Side-chain changes in a minibinder against ArsD

The target is ArsD, the arsenical resistance operon trans-acting repressor, from Lactobacillales. All structures here are modeled, so every effect on binding is a prediction, not a measurement.

Target sequence: MINIIYYIKENDLPVFRSNEFEAFKVIHDKEYQKNYKLLKEIEFETIVQYVSEDNKNIKNKNVKVLLECNLDLLPIVTINEKIVCKKRILSLEELSELLDIGFSIQEDNL

Starting binder, 73 residues: GPGSRRALVVYVKAKIADNLTLKYQQGPIYPMVEVDLNGEKTRQYFKPEDSTEAAKLFARLRKELTAIVKALQ

Backbone model:
């Protein structure tokens, strides 16, 4: 089981207008995760935890310590409780290597 | 219909032999399963609500084609 947690500063979603965020939205879908198990015989799950100055209830001690003084380190990504990203989310290449998937971009005129 | 702008396609590939690859594609519109044999691509498209049936087809083809390739060795 691969556990992927995105720690995102509350109200920062508009700044993630990127292919990396679009890719995360696809893999965060529960129907996709169900189908992925059929495709790859490996399970993964995704969690988004929103963080603000008023809501820092974080179970991961390493993430909690990092964020005690500085929310500017968000977004943070963990894989199986290990921090792999600070001030960014996973790239398409990182997601591809982690999940053995590919990405391409299509235009409207398809 | 399709999205109004740029859309991201996510796919999974399984290489069964040097000349035989399977592909499952999801997004933006229709799930698709492709068999690529010696560069000749055969595709089946599914309705969005049938994505699980597409994934099941991929899994079945991977199992059956792997068994055939192994038997030819």
């Amino acid at each position: 089981m691969i556990n992927i947690i995105y720690y995102i500063k509350e109200n920062d979603l508009p700044v993630f207008r990127s292919n990396e965020f679009e890719a995360f939205k696809v893999i965060h879908d529960k129907e996709y995760q169900k189908n992925y198990k059929l495709l790859k015989e490996i399970e993964f799950e995704t969690i988004v935890q929103y963080v603000s100055e008023d809501n820092k209830n974080i179970k991961n001690k390493n993430v909690k310590v990092l964020l005690e003084c500085n929310l500017d380190l968000l977004p943070i990504v963990t894989i199986n409780e290990k921090i792999v990203c600070k001030k960014r989310i996973l790239s398409l290449e990182e997601l591809s290597e982690l999940l053995d998937i590919g990405f391409s971009i299509q235009e409207d005129n398809l | 219909g399709p999205g109004s702008r740029r859309a991201l396609v996510v796919y999974v590939k399984a290489k069964i032999a040097d000349n035989l690859t399977l592909k499952y594609q999801q997004g933006p519109i229709y799930p698709m399963v492709e068999v690529d044999l010696n560069g000749e691509k055969t595709r089946q498209y599914f309705k969005p609500e049938d994505s699980t049936e597409a994934a099941k087809l991929f899994a079945r083809l991977r199992k059956e084609l792997t068994a055939i390739v192994k038997a030819l060795q």

The binder's first strand lies along a target strand, with R5, A7, V9 and Y11 making backbone hydrogen bonds to target D108, Q106, S104 and G102. Between them, L8 and V10 reach toward target F103 and the neighboring helices. The binder's helix rests against target N35, L38 and L39. Each round makes substitutions in the template, the best binder so far, and is compared with it.

Round 1 tries P2G in the opening loop with R5T and Y11P in the first strand. Predicted affinity is far lower, and no reliable pose emerges. P2 has no stable contact to lose, but R5 and Y11 pair with target D108 and G102. Proline lacks a backbone NH and could disrupt that pairing, although the three effects cannot be separated.

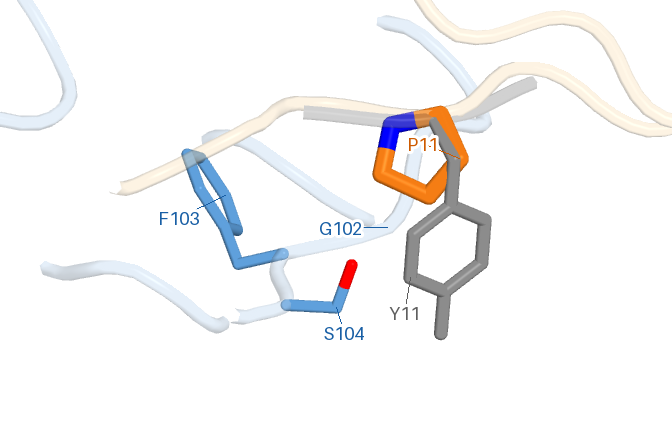
Binder Y11P beside target G102, F103 and S104, with the old side chain gray, the new one orange and target residues blue. In every panel, a dashed line is a polar contact in that particular model; the description keeps to bonds found in a majority of the models.

Round 2 combines R6K in the first strand with A55E and F58W in the helix. The variant is far inferior by the score and cannot be placed with confidence. In the template, R6 lies against target I105 and forms a salt bridge with E107, while A55 and F58 both touch target L39. Added charge and bulk may fit poorly beside that leucine.

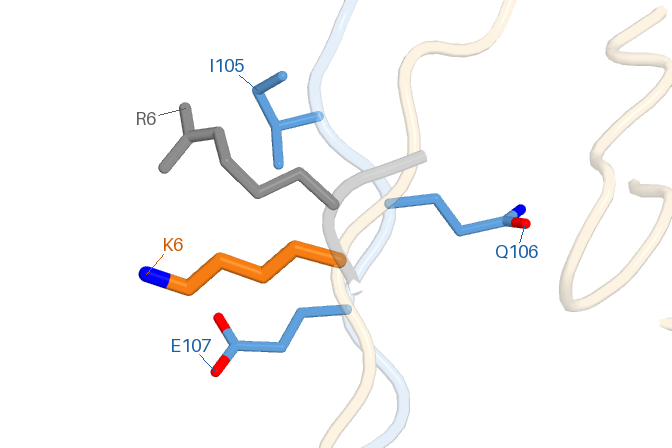
Binder R6K with target I105, Q106 and E107.

Round 3 pairs V10P in the first strand with Q25E in the second, and is predicted to improve binding. Proline keeps valine's contacts with target V26, Y32 and F103, giving up I101. It sits between the backbone-paired positions, which may explain why the strand tolerates it. Q25 only grazes target Q106, whereas E25 hydrogen-bonds to both S104 and Q106, a plausible source of gain. Both substitutions enter the template.

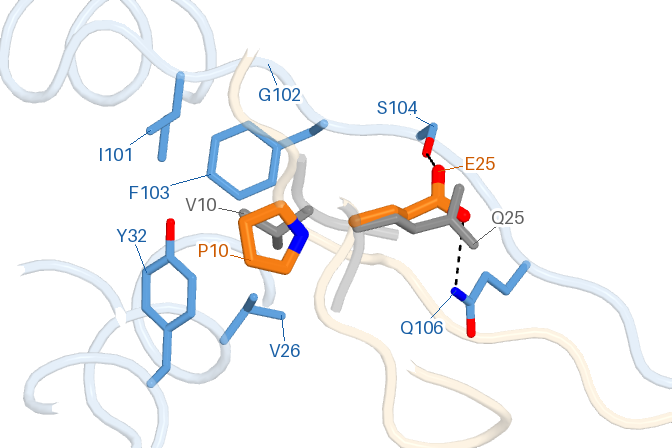
Binder V10P and Q25E with target V26, Y32, F103, S104 and Q106.

Round 4, K13E in the first strand and A55I in the helix, is computed to be unfavorable. Position 13 makes no lasting contact either way. Isoleucine touches the same target N35, L38 and L39 as alanine, but binder S51 and T52 lose hydrogen bonds to target E31 and N35, and V12 leaves target L39. The larger side chain may displace the helix, and a new backbone bond from binder I29 to target Q106 does not compensate.

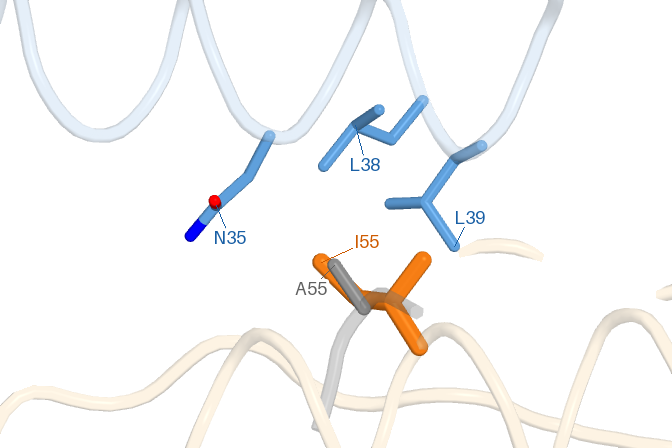
Binder A55I with target N35, L38 and L39.

Round 5 introduces R5Q, Q26L and Y30F, one in each of the first three strands, and A55N in the helix. Predicted affinity is much lower. Q5 stays paired with target D108 but cannot form the salt bridge. L26 exchanges a hydrogen bond to target N35 for contact with L39, while N55 gains a bond to N35 but loses the packing against L38 and L39. F30 preserves the contacts with target Q106. Several losses could contribute.

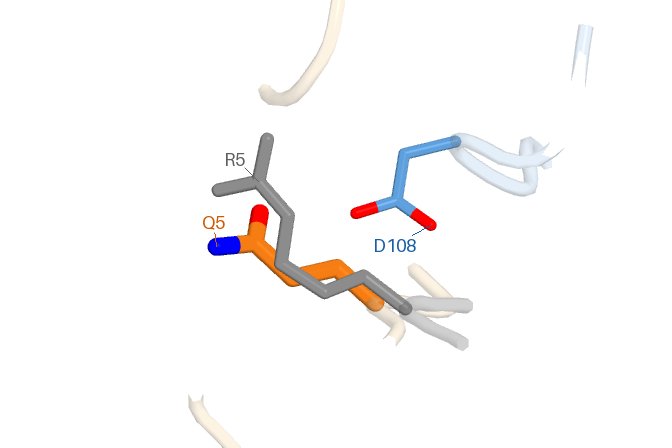
Binder R5Q with target D108.

Round 6 brings S4K in the opening loop, V35I in the third strand, and F58Y and A67E in the helix. The result is superior by the score. Serine only brushes target D108 and N109, while lysine reaches E107 in a salt bridge, suiting this acidic stretch. Y58 retains the contact with target L39, and binder positions 35 and 67 make no stable contact. The added charge pair is a possible explanation, and all four carry forward.

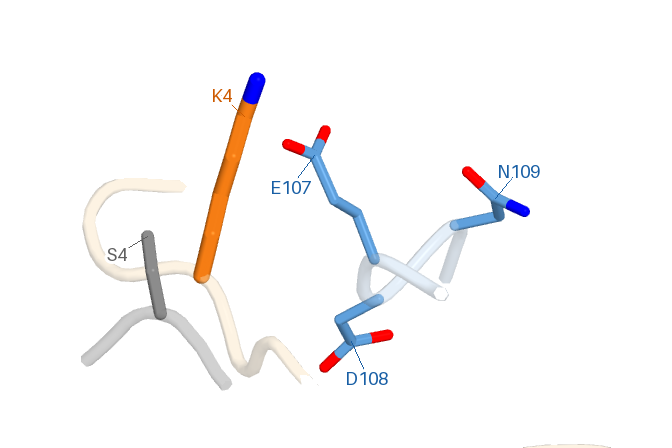
Binder S4K with target E107, D108 and N109.

Round 7 tests K4Q and I29V in loops with R5I and R6K in the first strand. The set is predicted to impair binding severely and yields no dependable pose. Template residues K4, R5 and R6 all form salt bridges with target E107 or D108, and I29 lies across Q106 to D108. Removing two positive charges probably weakens the attraction to this patch.

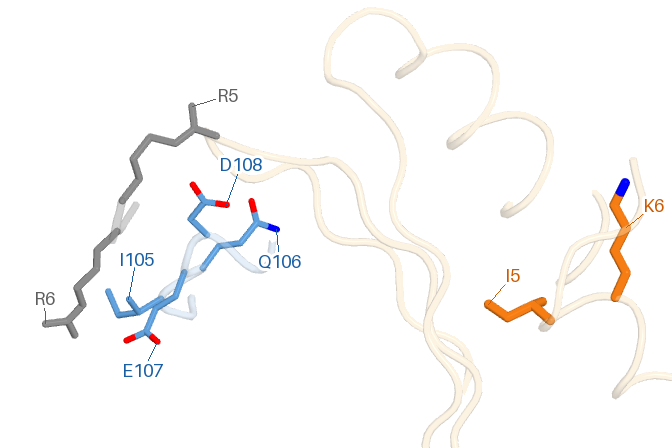
Binder R6K and R5I, laid onto the earlier design's pose, with target I105 through D108.

Round 8 changes three consecutive first-strand residues through P10K, Y11F and V12A. It is computed to be strongly unfavorable. K10 bonds to the backbone of target V26 but puts a charge among V26, Y32 and F103, a largely nonpolar group. F11 keeps target G102 while losing F103 and S104, and the shorter A12 keeps L39 but loses K40. Thinner packing and a poorly placed charge may both matter.

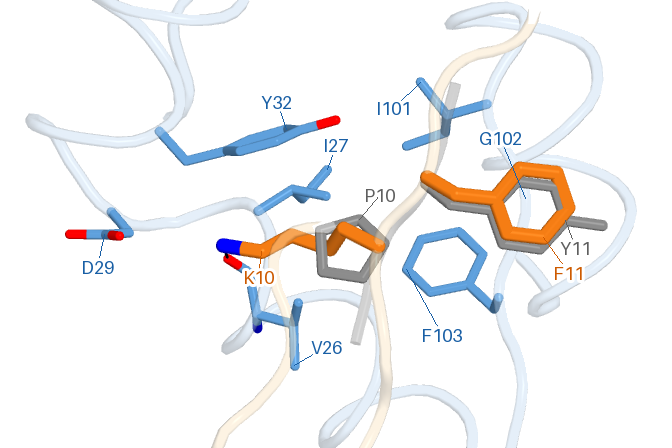
Binder P10K and Y11F with target V26, Y32, G102 and F103.

Round 9 makes T21I in the second strand and R60K and R62K in the helix. Predicted affinity is essentially unchanged, and the template stays. Positions 21 and 60 have no persistent target contact. K62 loses arginine's hydrogen bond to the backbone of target L39, suggesting that this bond contributes little.

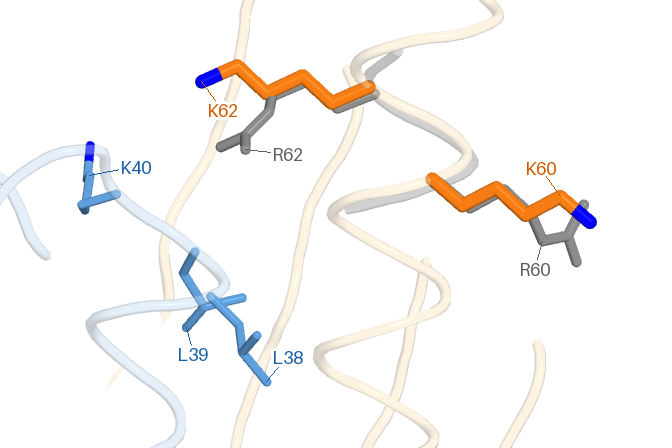
Binder R62K and R60K with target L38, L39 and K40.

Round 10 combines R62K with T66I, also in the helix. The variant is level with the template by the score and is not kept. K62 again merely skims target L39, and neither residue at 66 engages the target. This supports the idea that the arginine's bond is dispensable.

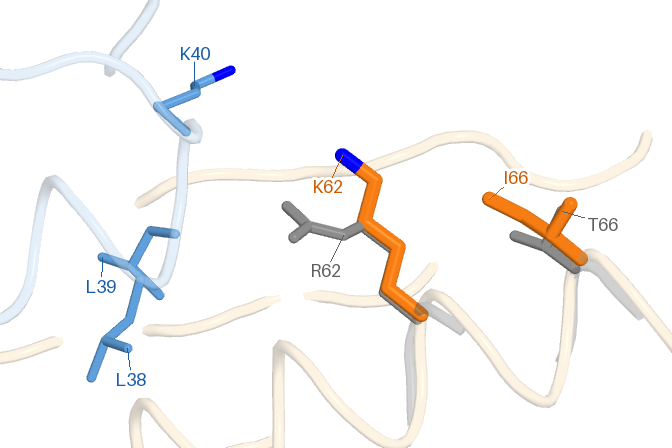
Binder R62K and T66I with target L38, L39 and K40.

Round 11 places A7V and Y11L in the first strand, and predicted affinity is lower. The backbone bonds to target Q106 and G102 survive. Leucine still touches target G102 and S104 but misses F103, so losing tyrosine's broad ring may be the cost. An effect of V7 cannot be excluded.

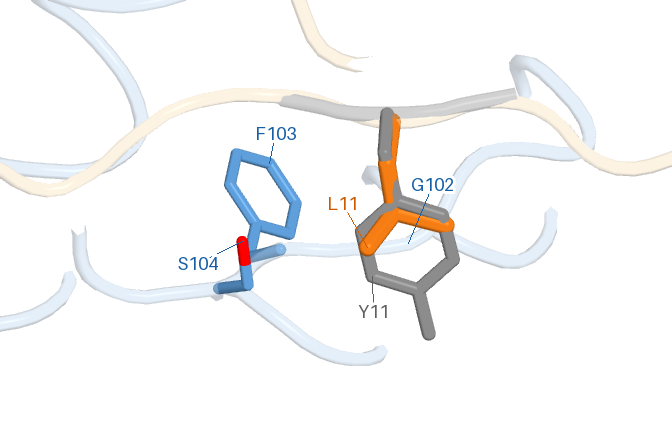
Binder Y11L with target G102, F103 and S104.

Round 12 tries Y11E in the first strand, I29D in a loop and T52S in the helix. These are predicted to impair binding greatly. E11 loses packing against target F103 and S104. D29 replaces isoleucine's contacts with a negative charge near target D108, where repulsion is likely. S52 drops the hydrogen bond to target N35, and binder Y30 loses its bond to target Q106.

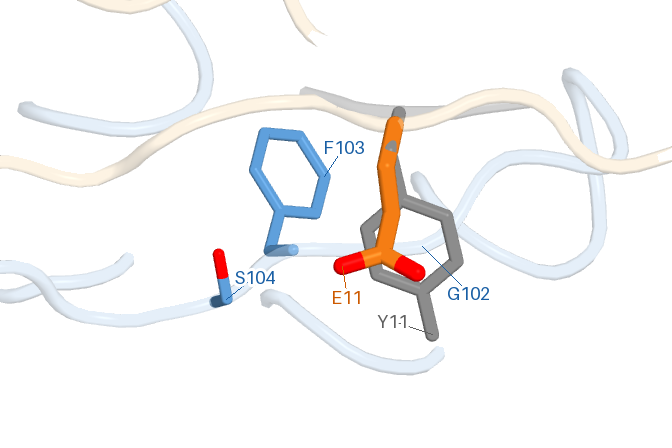
Binder Y11E with target G102, F103 and S104.

Round 13, A7R in the first strand with E53I and A71E in the helix, is computed to be about neutral and leaves the template in place. Arginine makes the same backbone bond to target Q106 as alanine, and the helix positions have no regular contact. Position 7 appears to work through its backbone and to have room for a long side chain.

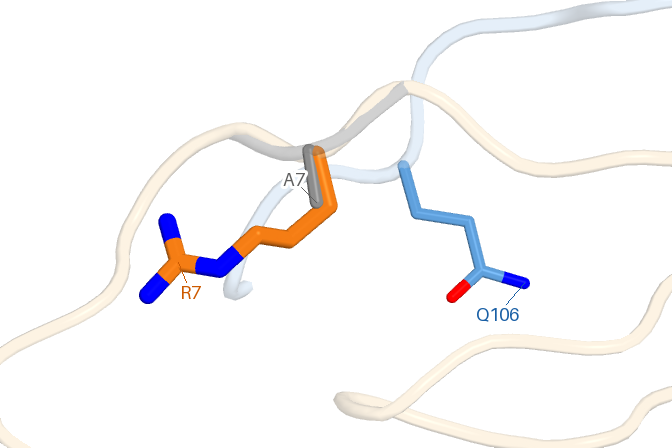
Binder A7R with target Q106.

Round 14 joins A7R to Y11H in the first strand and Y30N in the third. This design is inferior by the score. R7 now forms a salt bridge with target D108, but H11 loses contact with target S104, and N30 loses the backbone bond to target Q106. Binder I29 also slips off that glutamine. Since A7R appeared harmless before, the tyrosine replacements are the likelier causes.

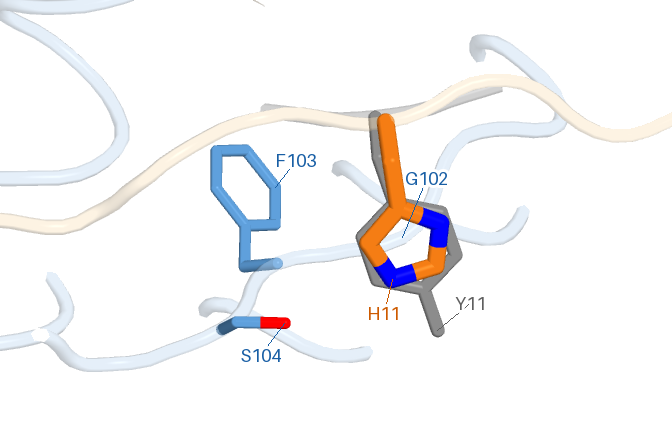
Binder Y11H with target G102, F103 and S104.

Round 15 applies L8E and G27S to the first and second strands and S51M to the helix. Predicted affinity is far lower. Leucine nestles among target E22, A23, V26, F103 and I105, whereas glutamate retains only F103 and is probably ill suited to this mostly nonpolar pocket. M51 gives up serine's hydrogen bonds to target E31 and N35. A new bond from S27 to target Q106 does not offset these changes.

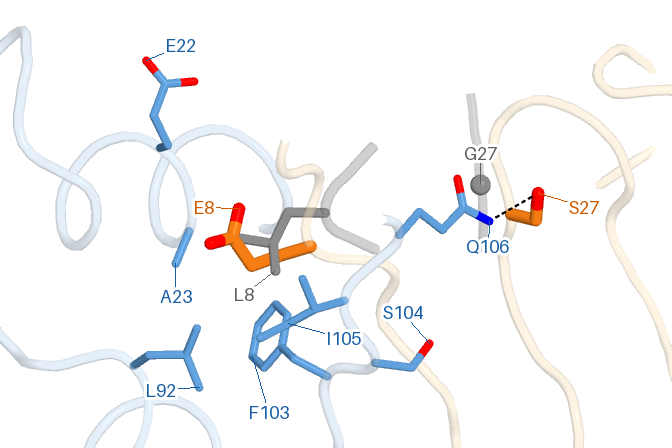
Binder L8E and G27S with target E22, A23, F103, I105 and Q106.

Round 16 pairs V12P in the first strand with Y24L in the second. The pair is computed to be highly unfavorable. Valine sits against target L39 and K40, while proline hardly reaches L39. L24 still contacts that leucine, but binder Q26 and S51 lose their bonds to target N35, and A55 leaves target L38. The binder seems to seat differently against this helix.

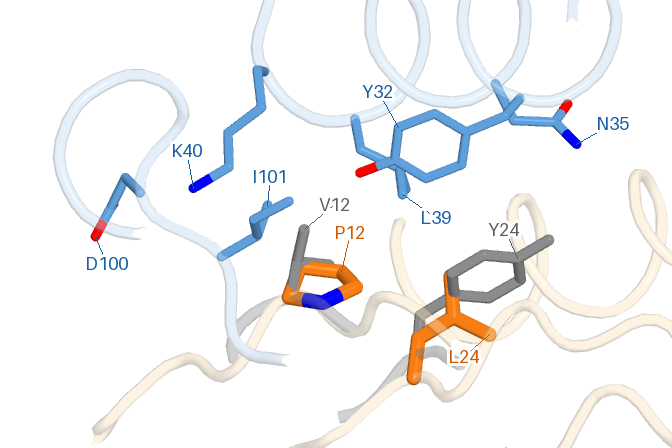
Binder V12P and Y24L with target N35, L39 and K40.

Round 17 tests R5Q in the first strand with G27Q in the second, and is far inferior by the score. Q5 keeps the backbone pairing and touches target L110 but forfeits the salt bridge with D108. Q27 bonds to and lies against target Q106, while binder I29 and Y30 lose their contacts with it. Either the missing charge or crowding at position 27 could be responsible.

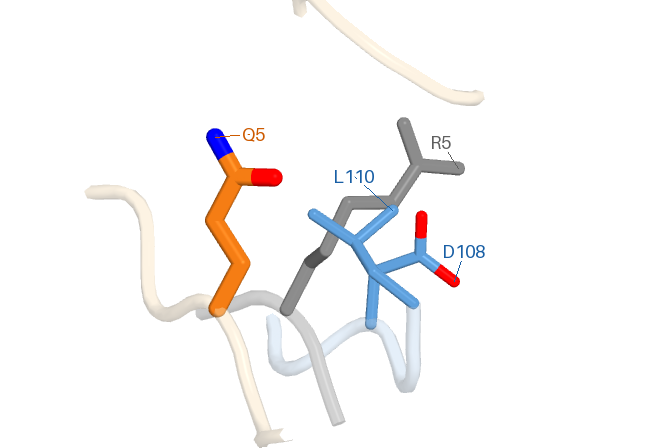
Binder R5Q with target D108 and L110.

Round 18 makes T21I in the second strand, P31T in the third and T66I in the helix. Predicted affinity is higher, and all three are kept. None has a stable target contact before or after. Elsewhere, binder I29 gains a backbone bond to target Q106, while A55 and R62 lose contact with target L39. T21I and T66I each appeared in a neutral round, which hints that replacing proline 31 lets the nearby loop adjust, but the contacts do not settle the cause.

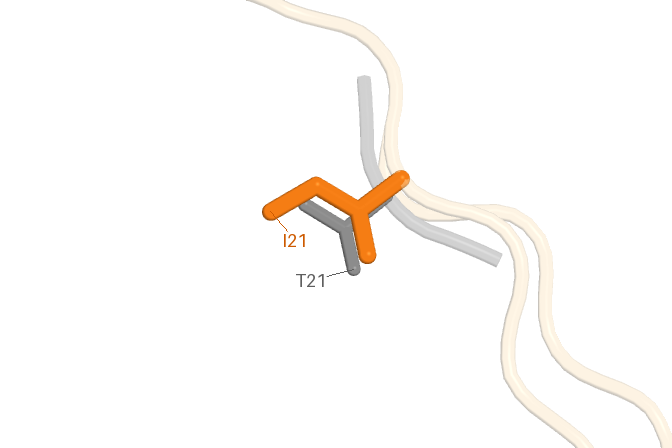
Binder T21I, with no target residue near enough to draw.

The best design is the round 18 variant, far superior to the start by the score and with a confidently modeled interface. It carries S4K, V10P, T21I, Q25E, P31T, V35I, F58Y, T66I and A67E.

Final sequence: GPGKRRALVPYVKAKIADNLILKYEQGPIYTMVEIDLNGEKTRQYFKPEDSTEAAKLYARLRKELIEIVKALQ

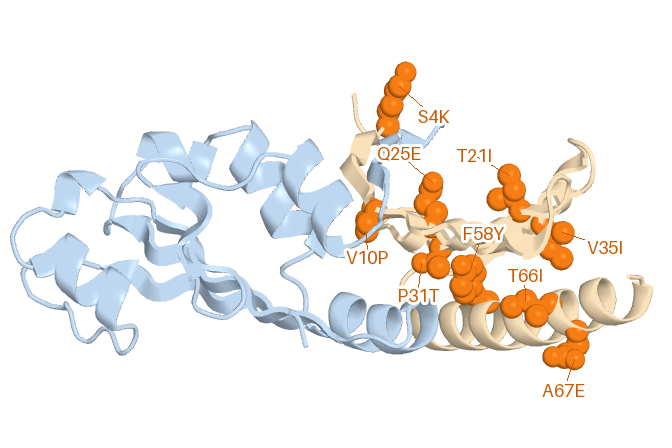
The final complex, with the target pale blue, the binder pale orange and side chains that differ from the start as orange spheres.

The predictions favor a binder strand that pairs with target G102 through D108 at positions 5, 7, 9 and 11. Its side chains should include arginines at 5 and 6 for target D108 and E107, leucine at 8 and a compact nonpolar residue at 10 near target V26, tyrosine at 11 along target G102 to S104, and valine at 12 against target L39. Around target Q106, they favor a hydrogen-bond acceptor such as E25, with I29 and Y30 holding their backbone bonds. Target N35 is best met by polar Q26, S51 and T52 and a small A55, with Y24 and Y58 covering target L39.

The models argue against charge at binder 8 or 10, an acid near target D108, fewer positive charges at 4 to 6, proline at 11 or 12, and larger residues at 27 or 55. Because substitutions came in groups, these preferences remain inferences.